# A nanobody against an Escherichia coli ProQ/FINO family protein

The starting design is a nanobody that sits on its target, an Escherichia coli ProQ/FINO family protein, using all three CDR loops. All structures here are computed, as is every judgment of whether a change strengthens, weakens or preserves binding.

Target sequence: HEQAPIPVGVDVYDFFFFPGERRHTGPSPVRWVGRFVKGTFPRQPHWTHEFTHNCVEKVKSLFPHLRAESGGFLPLKIGITNDFAAFLTEHPETELTLDEWSCAISCITTRQVYLLRTAVAGIPRYGLDGLPAGQVSECDAQNARRWLAVREKQKLKMKTMQEQTASTEKIER

Starting nanobody: QVQLVESGGGLVQVGGSLRLSCVVSGSNFIVSKRGWYRQAPGKRREMVADIDSNGRTEYAGSVKGRFTISRDNAKKTSYLQMNNVKPEDTGVYYCRLSFLRDYWGQGTQVTVSS

Predicted structure:
Amino acid sequence: HEQAPIPVGVDVYDFFFFPGERRHTGPSPVRWVGRFVKGTFPRQPHWTHEFTHNCVEKVKSLFPHLRAESGGFLPLKIGITNDFAAFLTEHPETELTLDEWSCAISCITTRQVYLLRTAVAGIPRYGLDGLPAGQVSECDAQNARRWLAVREKQKLKMKTMQEQTASTEKIER
Amino acid sequence: QVQLVESGGGLVQVGGSLRLSCVVSGSNFIVSKRGWYRQAPGKRREMVADIDSNGRTEYAGSVKGRFTISRDNAKKTSYLQMNNVKPEDTGVYYCRLSFLRDYWGQGTQVTVSS
Repeated sequence: HEQAPIPVGVDVYDFFFFPGERRHTGPSPVRWVGRFVKGTFPRQPHWTHEFTHNCVEKVKSLFPHLRAESGGFLPLKIGITNDFAAFLTEHPETELTLDEWSCAISCITTRQVYLLRTAVAGIPRYGLDGLPAGQVSECDAQNARRWLAVREKQKLKMKTMQEQTASTEKIER
Repeated sequence: QVQLVESGGGLVQVGGSLRLSCVVSGSNFIVSKRGWYRQAPGKRREMVADIDSNGRTEYAGSVKGRFTISRDNAKKTSYLQMNNVKPEDTGVYYCRLSFLRDYWGQGTQVTVSS
């Protein structure tokens, strides 16, 4: 009861939004996509926006070597959360829990700049020590591109609604 | 590429003080354990002091109360303040950074003269 689900393939878990994604009424940005994502939940109840922000800032401050000079995080190694868990057993004094790490990584890997960095297959991934460790697969790159397309559609939809609101206000004058 | 560079070693009289510094170049491993080790001629390298990322310290019994380890993450530096030095403190001092693996400096000589 006290074990949080360990994200399986954090990048894969966060990018399993496929064509035909279904809408849910929940506030979570991650949707259930049928039976393809078995036994996983998009977030923990305590991962509020404020909690998530704090977790991301903690990881940024503790792991600056995982960030690009231009800002944002480098593409991360598949399994980096398992490496962090092992790191915690050797460094129990670390003031960052596996739950906080997982929350932060879940948010970081869905950000626009991260998706752009992972949208091309063959791009290097980086391990916990900042050294190259694997590459972005074609599958992961396709998922990143799909996620970017979904965000682009959402931006256009919001812009259209704003334009319709502004036009309505002028007519009612 | 991570490199550790010690400085501050040299000759010091018994009862005197000396401050060693260890600067890290390359990756900025904030979540790391920093330490100082020493090796006297004919002896094994031994731990002198450790400090974790939270500032918690540990000392060898032979230096406790006389030596103080500290760190400045902004400067990527750890320090060993050596007070009331004794002849047995003579040796080569190595700084250590532990993050997934150990990184070691080249060593700096400390010689305590009577």

Numbering runs sequentially along each chain and follows no antibody scheme. In CDR1, binder F29, I30 and V31 cover the target's L62 to H65 stretch, with V31 also reaching F87 and T94. In CDR2, D52 and N54 meet target E93. In CDR3, F99 lies against target F63, H65, F87, L128 and D129, with L100 alongside and R101 forming a salt bridge to D129.

## CDR2 and the target's E93 loop

The first mutant is D52T, and the bottom line is much better predicted binding. Binder D52 holds a negative charge close to target E93, which is also negative. Threonine keeps the contact without the charge, so relief of repulsion is the likely benefit, even though binder N54 loses its hydrogen bond to the E93 backbone. This mutant becomes the current lead.

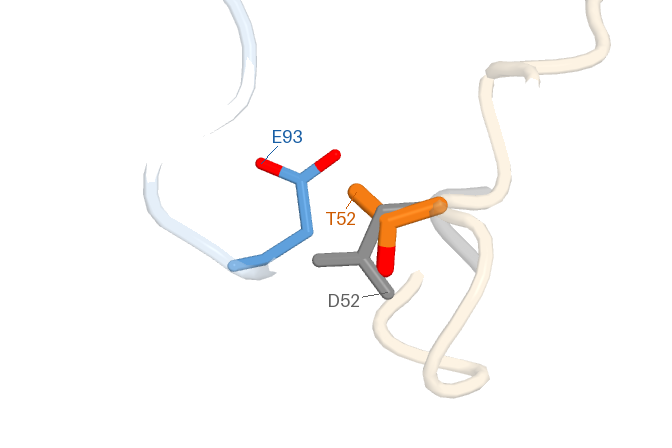
D52T beside target E93, with the old side chain in gray, the new one in orange and the target's residues in blue. The close-ups each come from a single predicted structure, whose polar contacts are dashed; only those that persist from model to model count as bonds in the text.

Next comes S53Y, and the computed call is favorable. Serine only grazes target E93, whereas tyrosine lies against E93 and T94 and hydrogen-bonds to the E95 backbone. Binder N54 also regains its bond to the E93 backbone. A large ring with a polar tip seems to suit this loop, and Y53 is carried forward.

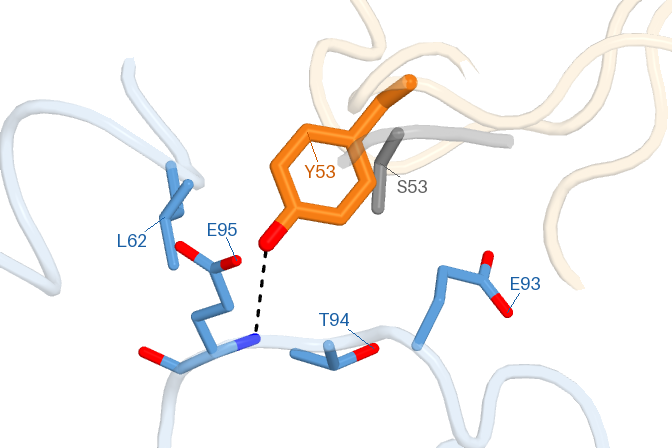
S53Y with target L62, E93, T94 and E95.

For Y53I, the predicted verdict is sharply worsened binding. The mutant has no reliable modelled placement, so its contacts cannot be read. Isoleucine lacks tyrosine's reach and hydroxyl, which suggests that hydrophobicity alone is insufficient here. Y53 stays.

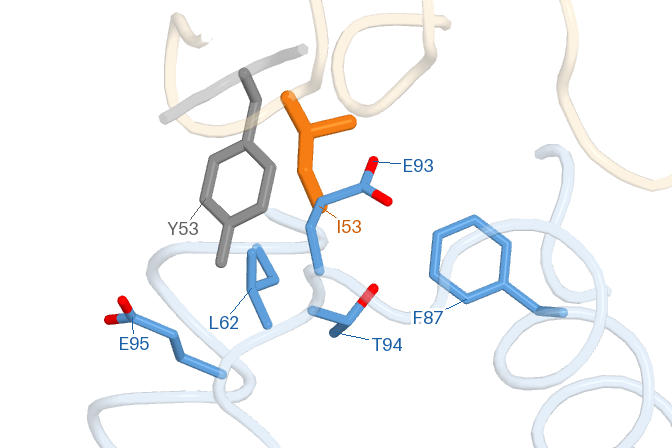
Y53I with target L62, F87, E93, T94 and E95.

## CDR1 and the surface around target L62 and H65

Versus the current lead, V31A is predicted to bind about equally well. Valine touches target L62, F87 and T94, while alanine touches L62, F63 and F87. The hydrophobic patch apparently does not need valine's extra bulk. The lead keeps V31.

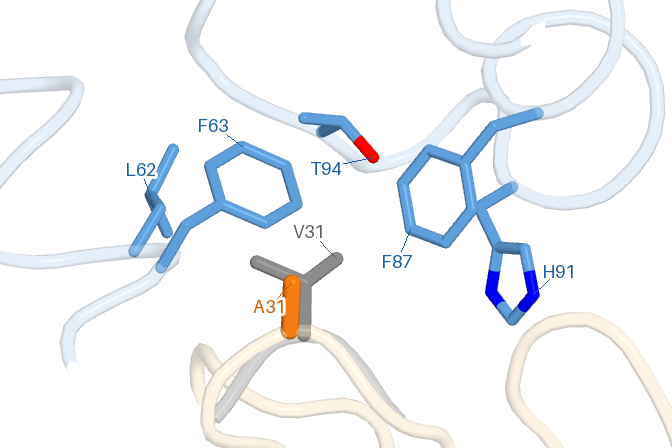
V31A with target L62, F63, F87, H91 and T94.

S32N leaves predicted binding essentially unaffected. Serine and asparagine both merely brush target H91, so the swap has little to act on. It is not adopted.

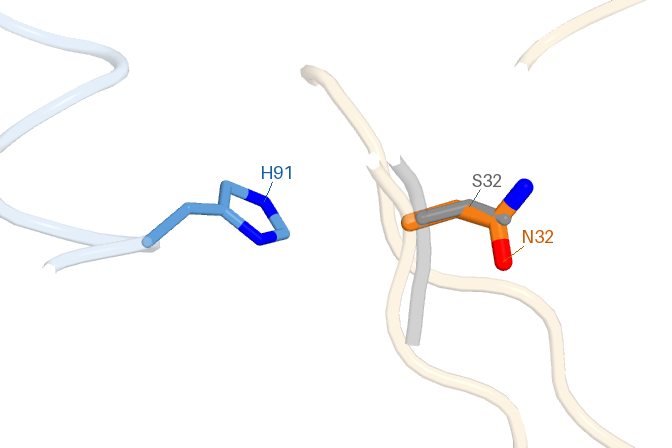
S32N beside target H91.

On F29M, the computed call is strongly unfavorable. Phenylalanine rests against target H65 and D129, but methionine keeps only D129. Binder N28 gains a backbone hydrogen bond to H65, yet this apparently cannot replace side-chain contact with the histidine. F29 is retained.

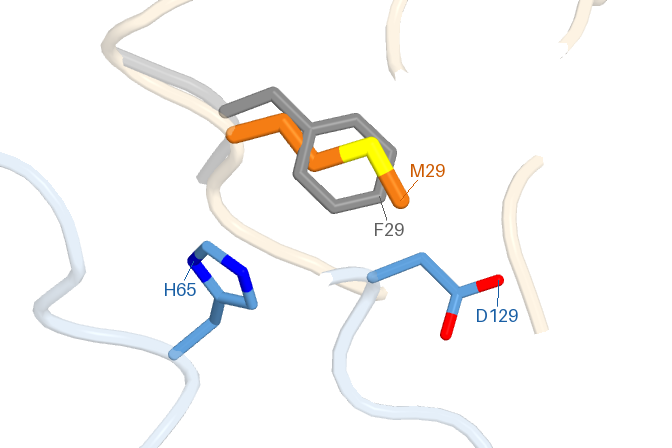
F29M with target H65 and D129.

The next mutant combines S27L, F29L, I30Y and V31A, and the predicted verdict is improved binding. Where serine scarcely met the target, L27 lies against H65 and G130. L29 gives up D129 but holds on to H65. Y30 adds target S61 to isoleucine's L62 and P64 contacts, while A31 touches only L62. Binder N28 now meets P64 and bonds to H65 through its backbone.

Broader coverage from target S61 to H65 may explain the gain, but no single change can take the credit, and V31A alone was neutral. All four enter the current lead.

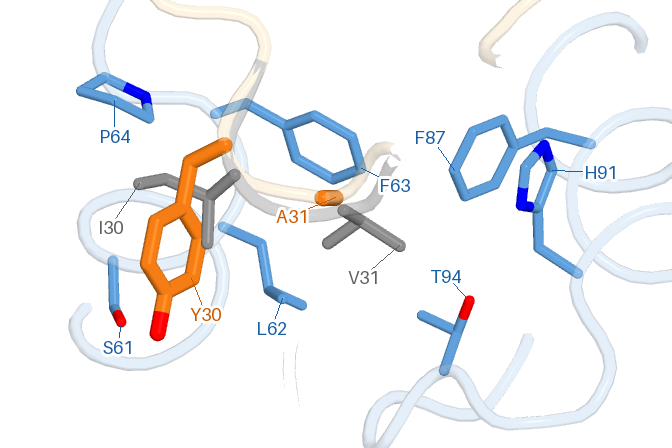
V31A and I30Y with target S61, L62, P64 and F87.

Against this lead, a mutant carrying L27S, Y30I, A31Y and D102S probably binds far more weakly. The model cannot place it with any certainty. It reverses two recent changes, puts a large ring where alanine met target L62, and alters binder D102, which had no stable target contact. These effects cannot be separated, and none of the changes is kept.

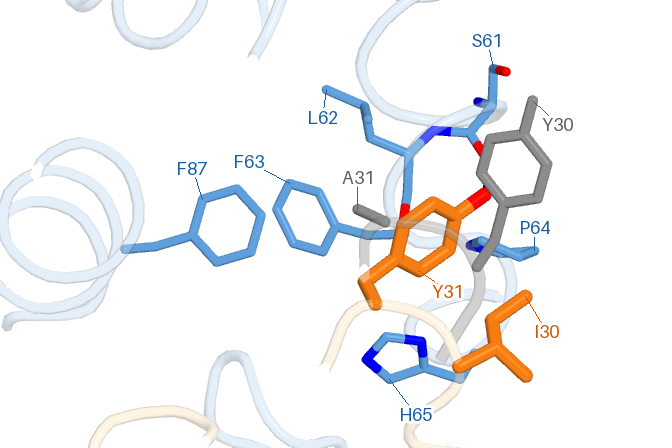
A31Y and Y30I with target S61, L62, P64 and F87.

The bottom line on Y30Q is much poorer predicted binding. Tyrosine spans target S61, L62 and P64, while glutamine reaches only P64. A flexible polar chain is probably a poor substitute for a broad ring over leucine and proline, even with binder A31 picking up target F87. Y30 stays.

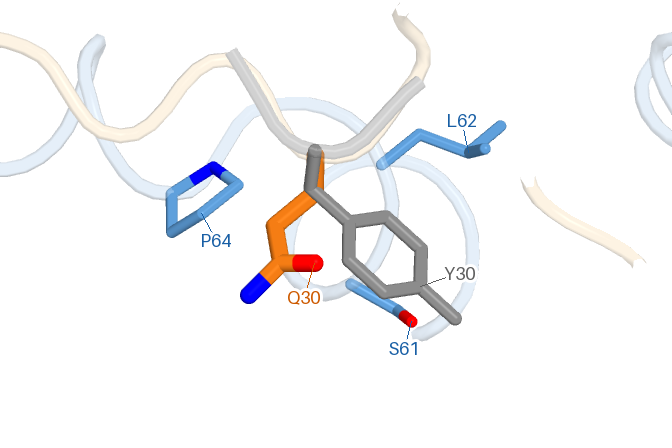
Y30Q with target S61, L62 and P64.

For A31I, the computed call is unfavorable. Isoleucine adds target F63 and F87 to alanine's L62 contact, so the contacts alone do not explain the loss. Since valine and alanine were interchangeable in the earlier lead, the space may tolerate only small side chains. A31 is kept.

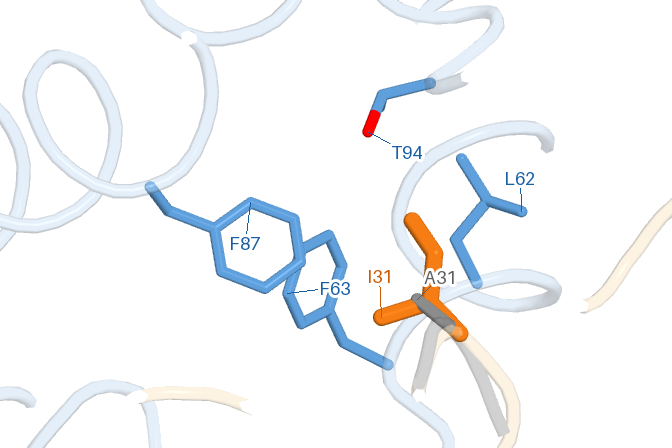
A31I with target L62, F63, F87 and T94.

With A31F, predicted binding worsens greatly. Alanine sits against target L62, but no dependable arrangement emerges for the phenylalanine mutant. The trend from alanine through isoleucine to phenylalanine suggests crowding, however well an aromatic ring might match the patch chemically. The lead is unchanged.

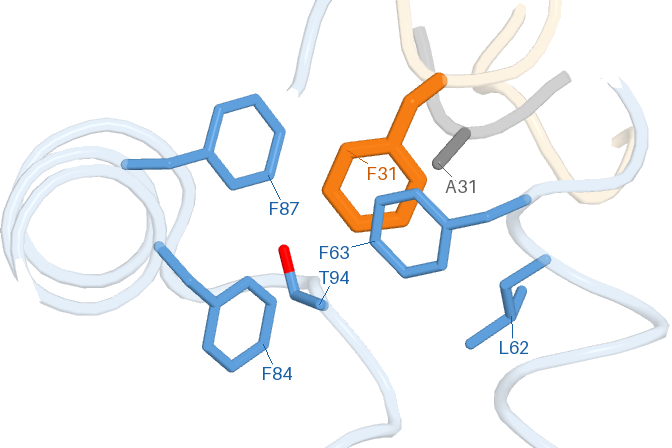
A31F with target L62, F63, F84, F87 and T94.

## CDR2, CDR3 and the surface near target H91

Compared with the current lead, T52N is expected to be the weaker binder. Both side chains touch target E93, but with asparagine, binder N54 loses a hydrogen bond to target E95. Being uncharged is therefore not the whole story, and threonine's compact, branched shape may position its neighbor better. T52 remains.

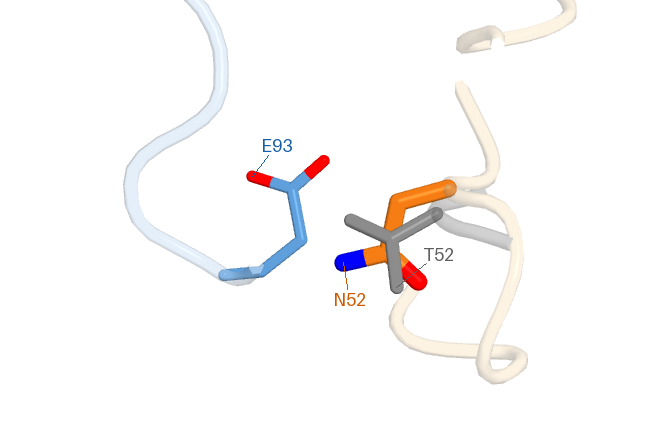
T52N beside target E93.

For L27M, T52K, N54H and F99Y together, the bottom line is far poorer predicted binding. The changes affect binder contacts with target H65 and G130, the E93 loop and the hydrophobic patch under F99, and the resulting complex is too uncertain to interpret. Lysine might be expected to complement E93, but this combination cannot test that idea. None is carried forward.

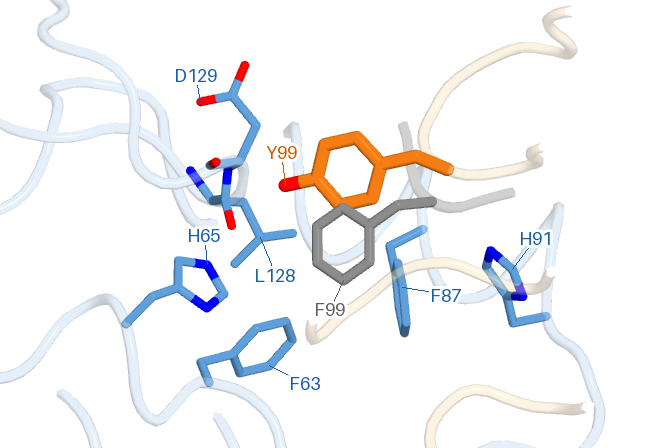
F99Y with target F63, H65, F87, H91, L128 and D129.

Another mutant combines L27Q, Y30K, F99Y and L100Y, and the computed call is strongly unfavorable. Q27 loses target H65 but bonds to the G130 backbone. K30 keeps only P64, as glutamine did. Y99 gains hydrogen bonds to target H65 and the L128 backbone, while losing D129 and the backbone bond that F99 makes to H91. Y100 trades target F87 and L128 for D83.

Binder R101 gains a salt bridge to D129, and N28 loses its bond to H65. The new polar interactions apparently fail to repay the lost packing, though no one change can be blamed. The lead stands.

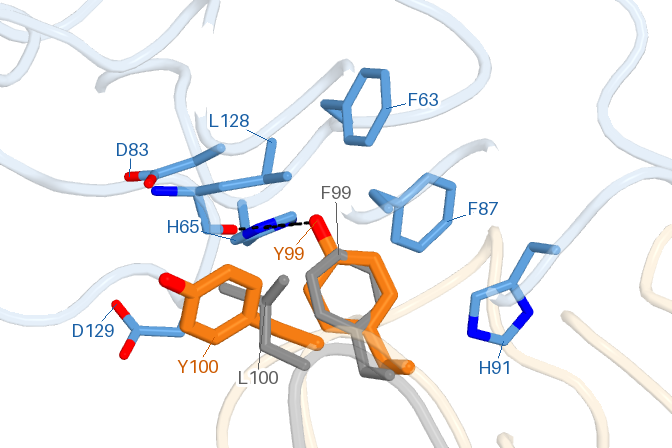
F99Y and L100Y with target H65, D83, F87, L128 and D129.

For K33M, the predicted verdict is much worse binding. Binder K33 makes only a glancing contact with target H91, yet the methionine mutant finds no trustworthy placement. The contacts do not explain this, and K33 is retained.

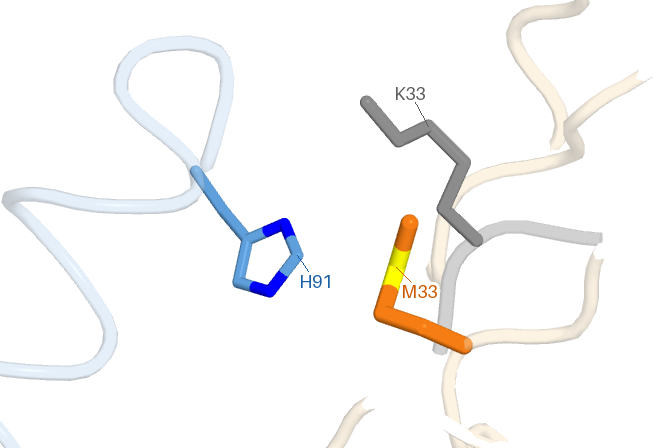
K33M beside target H91.

## The whole interface

The best design overall carries S27L, F29L, I30Y, V31A, D52T and S53Y. It is predicted to bind far better than the start, with a well-defined modelled interface.

Final nanobody: QVQLVESGGGLVQVGGSLRLSCVVSGLNLYASKRGWYRQAPGKRREMVADITYNGRTEYAGSVKGRFTISRDNAKKTSYLQMNNVKPEDTGVYYCRLSFLRDYWGQGTQVTVSS

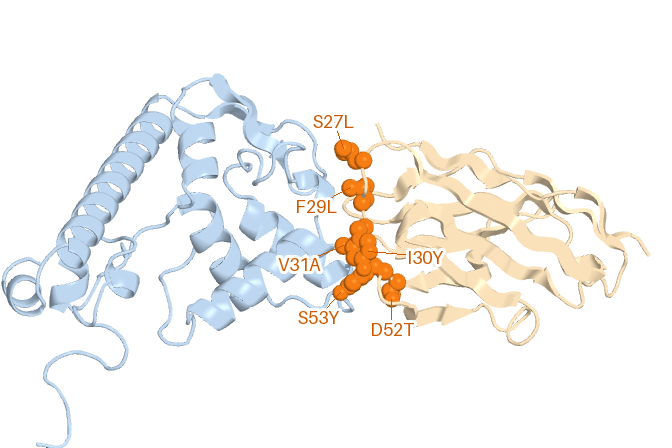
The final complex, with the target in pale blue, the binder in pale orange and the side chains that differ from the start as orange spheres.

Along target S61 to H65, the predictions favor broad, largely nonpolar coverage: tyrosine at binder position 30, and a residue at 29 that stays against H65. Leucines at 27 and 29 do well, though only tested as part of a group. Position 31 should stay small, as alanine or valine.

At the target's acidic E93 to E95 loop, the predictions favor threonine at 52 and tyrosine at 53, with N54 supplying hydrogen bonds. Binder F99 and L100 cover the patch around target F87 and L128 and are best retained, although their replacements were never tested alone.

The predictions argue against a negative charge beside E93, a flexible polar residue at 30, bulk at 31, isoleucine at 53 and methionine at 29 or 33.